Changing a minibinder against a bacterial DUF1330 domain-containing protein

Target, a DUF1330 domain-containing protein: MSNAYVIGHITVKDADKWSQYREQVPATLEPWGAELLLRANLARVLDGTHAHTDTVVIRFPDLAAANGWHESAAYQALIPLRQSAADIDLLIFQE

Starting binder: QSFREMFRGMSPEEIAAYSMNFLKEMRREFEQSPNPEERLQLLPLFAKAFTGMYNALLAGDEEAMDAYVEEFEKLYEAYEAAR

The predicted pose of the binder on its target:
Amino acid sequence: MSNAYVIGHITVKDADKWSQYREQVPATLEPWGAELLLRANLARVLDGTHAHTDTVVIRFPDLAAANGWHESAAYQALIPLRQSAADIDLLIFQE
Amino acid sequence: QSFREMFRGMSPEEIAAYSMNFLKEMRREFEQSPNPEERLQLLPLFAKAFTGMYNALLAGDEEAMDAYVEEFEKLYEAYEAAR
Repeated sequence: MSNAYVIGHITVKDADKWSQYREQVPATLEPWGAELLLRANLARVLDGTHAHTDTVVIRFPDLAAANGWHESAAYQALIPLRQSAADIDLLIFQE
Repeated sequence: QSFREMFRGMSPEEIAAYSMNFLKEMRREFEQSPNPEERLQLLPLFAKAFTGMYNALLAGDEEAMDAYVEEFEKLYEAYEAAR
């Protein structure tokens, strides 16, 4: 089984709502064997274009776990809050 | 109380919270089993059934709710047989 990675590129619109969302995400990850690898701010665009200012990387043991997390009722319930808090590109990559 | 009676008495928020705890405990059990990779494949299937119930309750779609509860029951029966 190959690792999978959820990568989020984020532009925060409402800091308080983003804090509320971020506080609830760790519990939604627990059933899925996930590990937060990175939370970082964009320092510089070296080449190409990239509009977002923040990036998170979450490792999952496989693609099924990453998809299961995103599709889960617990995470889906947070999406309205996420959408009011930020603009996000949320992507799954597989090794 | 049957799963049907239990889930139909829940709000969408309660389904989301219940599902999180259910899947967490199920993952813990499966990781300790002799065949963790095979058993862990059930987690996304259970998660999908719970999300179906969640969305059905939000939409007030009783037919969809019944279908996803039935799907959960089938998955649970398979899980019980594999224990």

Every structure here is computed, and every verdict on binding comes from a prediction of the interface, not from a measurement.

Mutant 1. What happens when the binder has arginine in place of Lys24, histidine in place of Arg27 and methionine in place of Tyr54? Prediction: the modelled interface deteriorates sharply, and the binder cannot be placed reliably. In the starting design, Lys24 forms a salt bridge with target Glu30. Arg27, also on helix 2, lies against target Pro31 and Trp32 and hydrogen-bonds to the Pro31 backbone. Tyr54, on helix 3, covers target Ala73 and Ala77. Any of the three changes could be responsible.

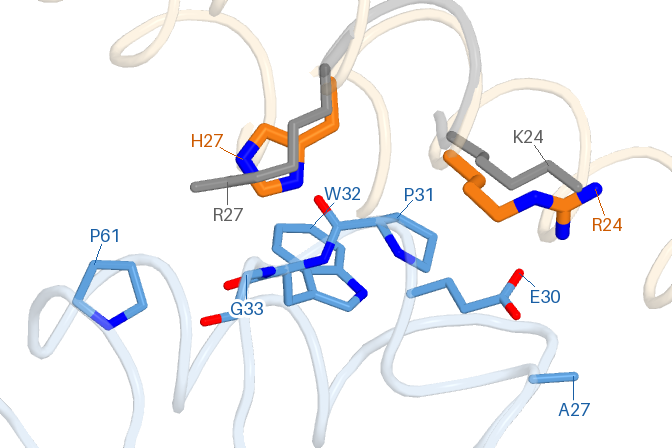
Binder His27 and Arg24 overlaid on the earlier design near target Glu30, Pro31 and Trp32, with old side chains gray, new ones orange and target residues blue. In every panel, a dashed line is a polar contact in that particular model; the description keeps to bonds found in a majority of the models.

Mutant 2. Does serine in place of binder Thr51 make a difference? Prediction: it is expected to hurt. On helix 3, threonine hydrogen-bonds to the backbone of target Glu71 and Ala73 and rests against Glu71. Serine retains only the bond to Glu71, and new contacts from Arg27 to target Gly33 and Tyr54 to target Gln76 do not compensate. Threonine's methyl group may hold the hydroxyl where it can serve both partners.

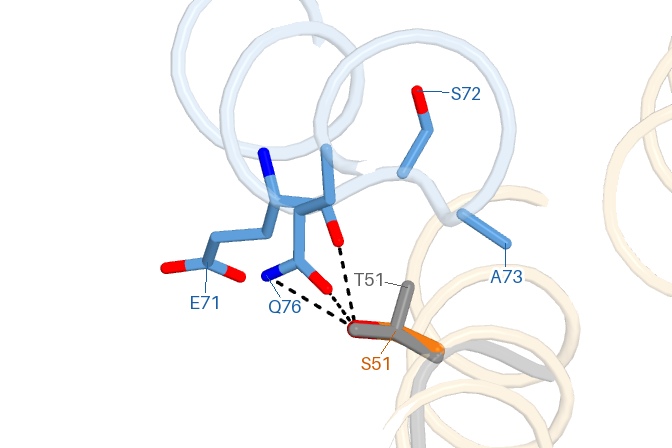
Serine in place of binder Thr51, beside target Glu71, Ser72, Ala73 and Gln76.

Mutant 3. How does the binder fare with lysine in place of Ala16, alanine in place of Arg27 and lysine in place of Thr51? Prediction: the combination is very harmful, leaving no dependable model of the complex. Ala16, on helix 2, had touched target Ala73. Long, charged side chains may crowd positions 16 and 51, while alanine lacks the reach of Arg27, but these effects cannot be separated.

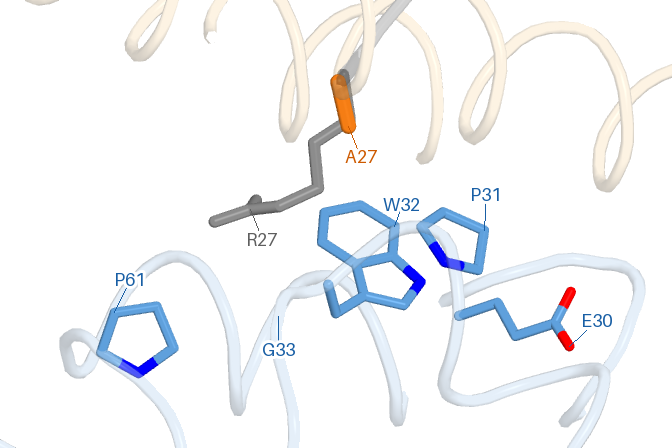
Alanine in place of binder Arg27, overlaid on the earlier design near target Pro31 and Trp32.

Mutant 4. What about glutamate in place of binder Arg4, methionine in place of Leu23 and leucine in place of Lys24? Prediction: these are expected to hurt badly, and the binder's position becomes uncertain. Arg4, on helix 1, had no lasting contact with the target, whereas Leu23 lay against target Pro31. Leucine at 24 cannot form the salt bridge with target Glu30, which is one plausible cause.

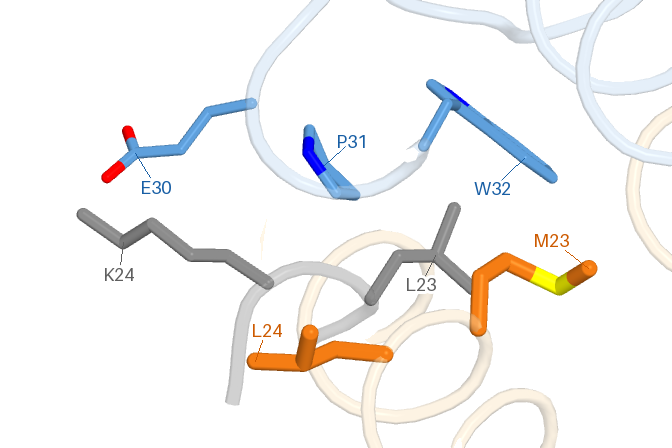
Binder Met23 and Leu24 with target Glu30, Pro31 and Trp32.

Mutant 5. What does lysine in place of binder Arg27 do on its own? Prediction: it is strongly harmful, with no trustworthy arrangement of the two proteins. The positive charge survives, so charge alone seems insufficient. Arginine's flat guanidinium group can lie against rings and donate hydrogen bonds in several directions, which probably suits target Pro31 and Trp32 better than lysine's compact amino group.

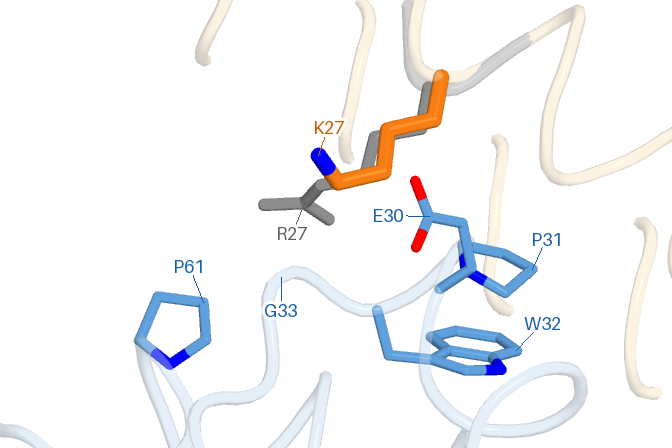
Lysine in place of binder Arg27, near target Pro31, Trp32 and Gly33.

Mutant 6. And tyrosine in place of binder Arg27? Prediction: the modelled interface deteriorates severely, and the docking is unresolved. Tyrosine offers a flat surface and a hydrogen-bond donor, but it is neutral and stiffer. It may be unable to meet target Trp32 and the Pro31 backbone at once.

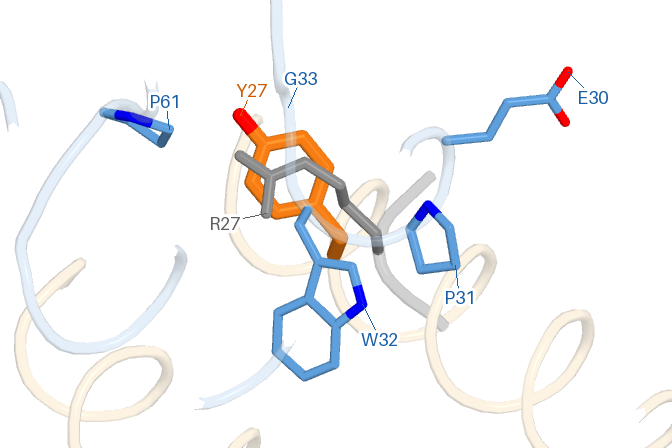
Tyrosine in place of binder Arg27, near target Pro31, Trp32 and Gly33.

Mutant 7. How does glutamine in place of binder Arg27 compare? Prediction: it too is expected to hurt greatly, and no credible complex emerges. Its amide could in principle donate a hydrogen bond to target Pro31, but the side chain is shorter and uncharged. The site appears to need more than a donor.

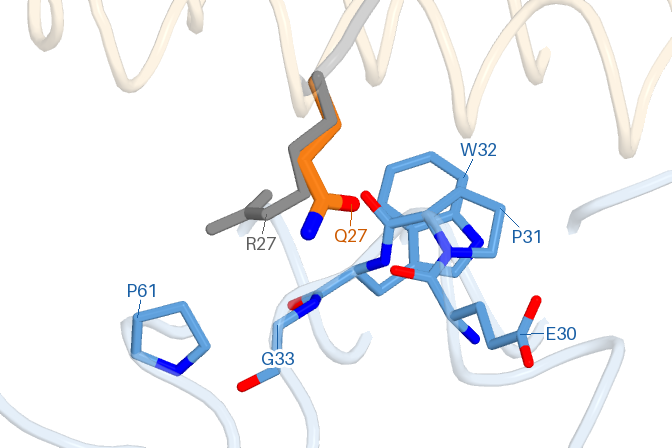
Glutamine in place of binder Arg27, overlaid on the earlier design near target Pro31 and Trp32.

Mutant 8. What comes of arginine in place of binder Asn55? Prediction: the modelled interface improves. Asparagine, on helix 3, made no persistent contact, whereas arginine hydrogen-bonds to target Gln76. Its extra length probably brings that partner within reach. Although binder Thr51 stops packing against target Glu71, this mutant becomes the best design so far, and Arg55 is carried forward.

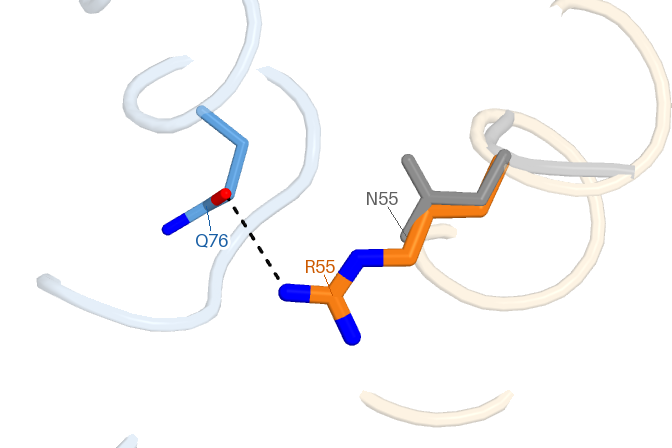
Arginine in place of binder Asn55, with target Gln76.

Mutant 9. What is the effect of histidine in place of binder Lys24? Prediction: it is highly harmful relative to the best design so far. Histidine still touches target Glu30, but the salt bridge is gone. Being shorter and mostly neutral, it is probably a poor partner for the carboxylate, so contact alone does not seem enough here.

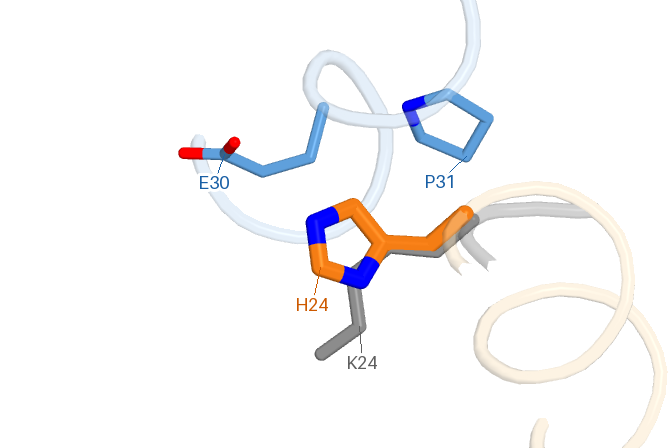
Histidine in place of binder Lys24, with target Glu30 and Pro31.

Mutant 10. Suppose the binder has alanine in place of Pro44: what follows? Prediction: the modelled interface deteriorates markedly. Proline, in helix 3, sits against target Trp32, which alanine only grazes. Binder Leu40 picks up a contact with target Pro61, to no avail. Alanine usually suits helices better, but here proline's ring may supply useful packing or shape the helix to fit.

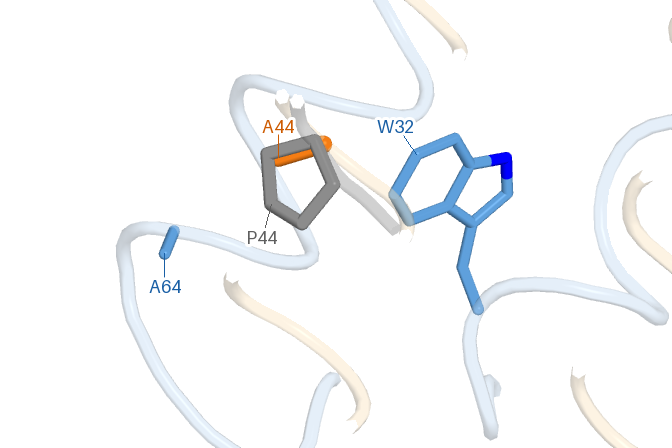
Alanine in place of binder Pro44, with target Trp32 and Ala64.

Mutant 11. How does arginine in place of binder Met20 perform? Prediction: it is expected to hurt a great deal, and the binder has no well-defined placement. Methionine, on helix 2, nestles among target Ala27, Thr28 and Ala74. This largely nonpolar patch probably cannot accommodate a bulky charged group, having no acidic partner to offer it.

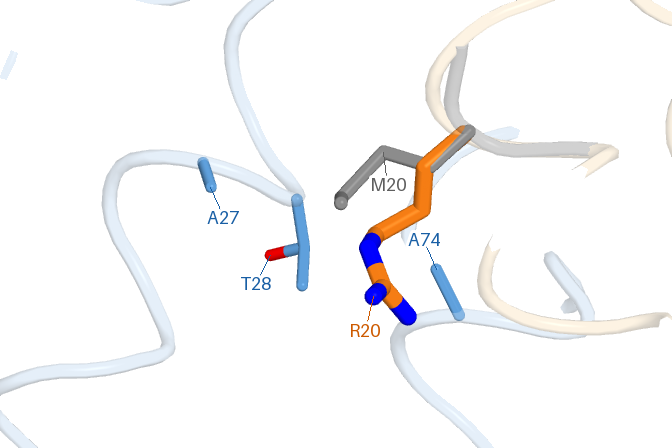
Arginine in place of binder Met20, overlaid on the earlier design near target Ala27, Thr28 and Ala74.

Mutant 12. What if the binder carries aspartate in place of Tyr54? Prediction: the change is very harmful. Tyrosine covers target Ala73 and Ala77, while aspartate just brushes Ala73. Other contacts shift as well: binder Met20 moves from target Thr28 to Pro31, Leu23 moves from Pro31 to Trp32, Pro44 meets Asn67, and Lys24 stops packing against Glu30. A short, charged side chain is likely a poor cover for two alanines.

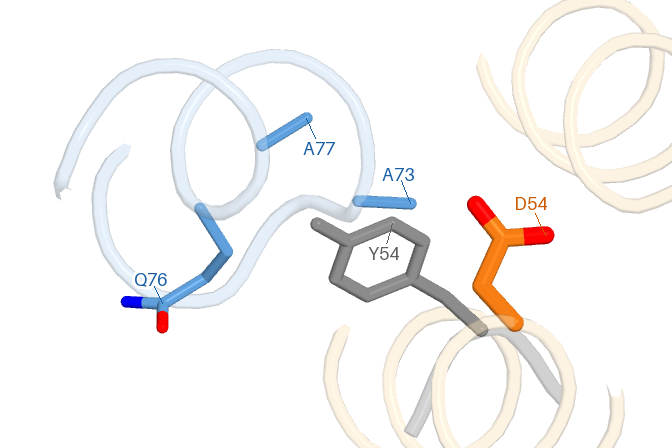
Aspartate in place of binder Tyr54, with target Ala73, Gln76 and Ala77.

Mutant 13. What results from leucine in place of binder Arg27? Prediction: the modelled interface deteriorates drastically, leaving the binding mode in doubt. Leucine might seem a natural neighbor for target Pro31 and Trp32, but its side chain cannot hydrogen-bond. Together with the lysine, tyrosine and glutamine results, this suggests that arginine's length, flat tip and polarity are needed in combination.

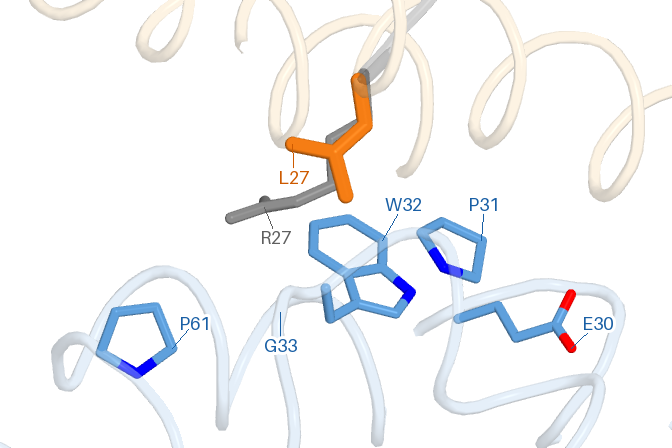
Leucine in place of binder Arg27, overlaid on the earlier design near target Pro31 and Trp32.

Mutant 14. What do alanine in place of binder Met20, isoleucine in place of Leu23 and asparagine in place of Arg27 do together? Prediction: they are expected to hurt severely, and no convincing complex forms in the model. All three positions had faced the target stretch from Ala27 to Trp32. Losing Arg27 could suffice, given the earlier single changes, so we learn little about the other two.

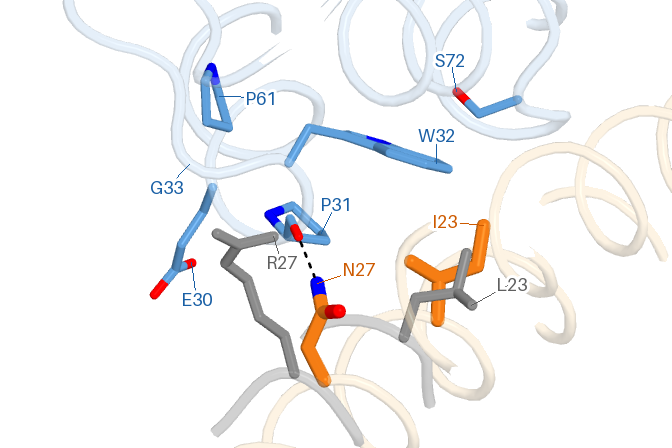
Binder Asn27 and Ile23 near target Pro31, Trp32 and Ser72.

Mutant 15. And isoleucine in place of binder Ala16, glutamine in place of Met20 and alanine in place of Leu23? Prediction: the set is helpful. Ile16 reaches target Ala74 as well as Ala73. Gln20 keeps methionine's contact with Ala74, trades packing on Ala27 and Thr28 for Pro31, and hydrogen-bonds to the Ala27 backbone. Ala23 meets target Trp32, where leucine met Pro31.

Elsewhere, binder Arg27 gives up its hydrogen bond and packing with target Pro31 and gains a salt bridge with Asp62. Binder Leu40 and Pro44 add contacts with target Met1 and Asn67, respectively, while Lys24 loses its packing against Glu30. The smaller residue at 23 may let the binder settle differently, but no single change can take the credit. All three enter the best design so far.

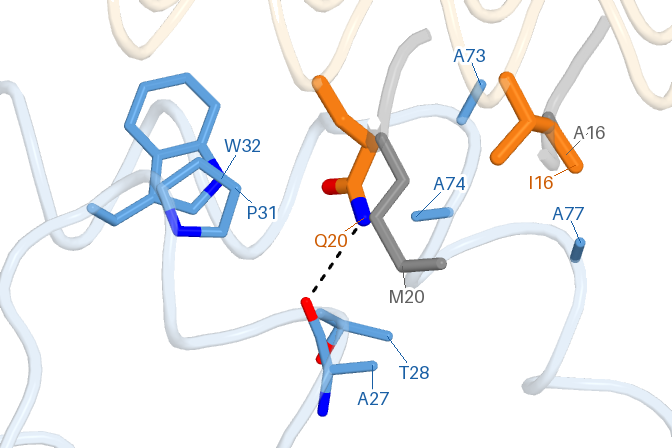
Binder Gln20 and Ile16 with target Ala27, Pro31, Ala73 and Ala74.

Mutant 16. What happens with alanine in place of binder Ile16, alanine in place of Phe30 and tyrosine in place of Arg55? Prediction: the modelled interface deteriorates substantially. Ala16 retains target Ala73 but loses Ala74, and Tyr55 scarcely reaches target Gln76, to which arginine was hydrogen-bonded. Binder Gln20 also loses its bond to target Ala27. Position 30 has no regular target contact in either form, though phenylalanine might support the binder's fold. The blame cannot be apportioned.

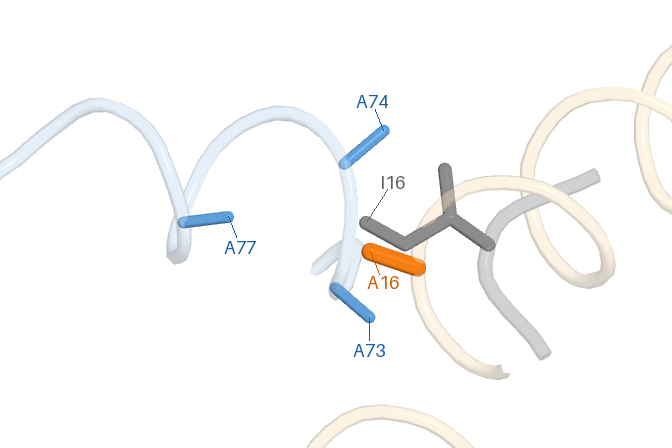
Alanine in place of binder Ile16, with target Ala73, Ala74 and Ala77.

Mutant 17. How does isoleucine in place of binder Glu37 turn out? Prediction: it is strongly harmful, and the model cannot settle on a placement. In the best design so far, this helix 3 glutamate lies against target Met1. That contact alone does not explain so large an effect. Possibly a branched, nonpolar residue is unsuited to this end of the helix.

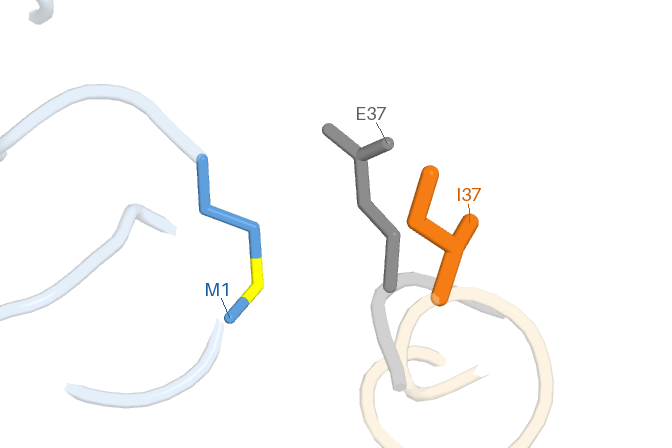
Isoleucine in place of binder Glu37, overlaid on the earlier design near target Met1.

Mutant 18. What about leucine in place of binder Glu31? Prediction: it is expected to help. Neither residue at this helix 2 position touches the target consistently, and the one gain is packing between binder Arg27 and target Trp32. The effect is presumably indirect. Arg27 lies about one helical turn away, so removing the negative charge may free it to face the target. Leu31 joins the best design so far.

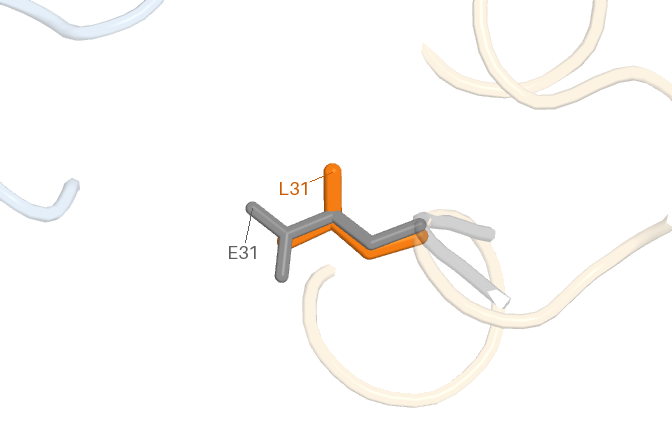
Leucine in place of binder Glu31, with no target residue near enough to be drawn.

Mutant 19. What follows from lysine in place of binder Gln20, isoleucine in place of Arg27 and histidine in place of Glu37? Prediction: the modelled interface deteriorates steeply, with no reliable fit between the proteins. Gln20 had bonded to the target Ala27 backbone, Arg27 had engaged target Trp32 and Asp62, and Glu37 had touched target Met1. Isoleucine cannot form the salt bridge, but all three positions have proved sensitive to single changes, so each remains a suspect.

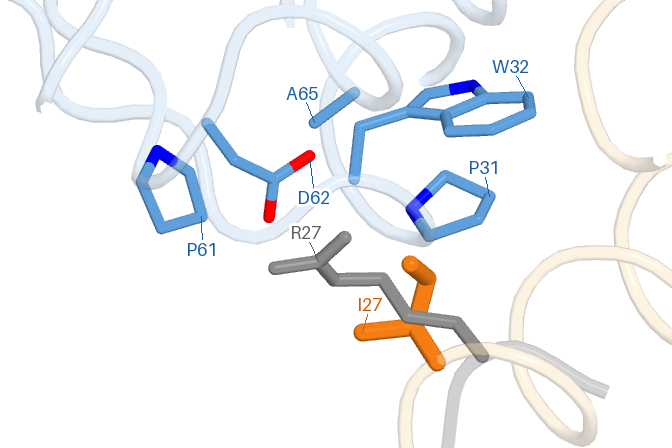
Isoleucine in place of binder Arg27, overlaid on the earlier design near target Trp32 and Asp62.

The best design overall is mutant 18, which differs from the start by Ile16, Gln20, Ala23, Leu31 and Arg55. Its interface is modelled with confidence and is predicted to be far better than the starting one.

Final binder: QSFREMFRGMSPEEIIAYSQNFAKEMRREFLQSPNPEERLQLLPLFAKAFTGMYRALLAGDEEAMDAYVEEFEKLYEAYEAAR

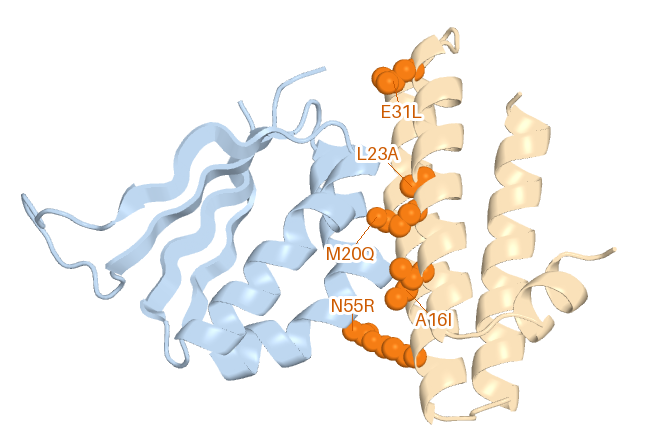
The final complex, with the target pale blue, the binder pale orange and the side chains that differ from the start as orange spheres.

What, then, does this target want from a binder? On helix 2, the predictions favor arginine at 27, against target Trp32 and paired with Asp62, and lysine at 24, paired with target Glu30. They favor Ile16 over target Ala73 and Ala74, a neutral Gln20 bonded to the Ala27 backbone and a small Ala23 beside Trp32, though only as a set. Leucine is preferred to glutamate at 31, apparently indirectly.

On helix 3, they favor Thr51 for its hydrogen bonds to the target backbone at Glu71 and Ala73, a broad Tyr54 over Ala73 and Ala77, and a long donor, Arg55, for Gln76. Pro44, finally resting on target Ala64, Asn67 and Gly68, is preferred to alanine, and Glu37, by target Met1, to isoleucine. Binder Leu40, Leu43 and Ala47 add packing but are never varied.

The predictions argue against replacing Arg27, even with lysine, losing the salt bridge at 24, trimming Thr51 to serine, and putting charged side chains at 20 or 54, where the binder meets the target's alanine-rich surface.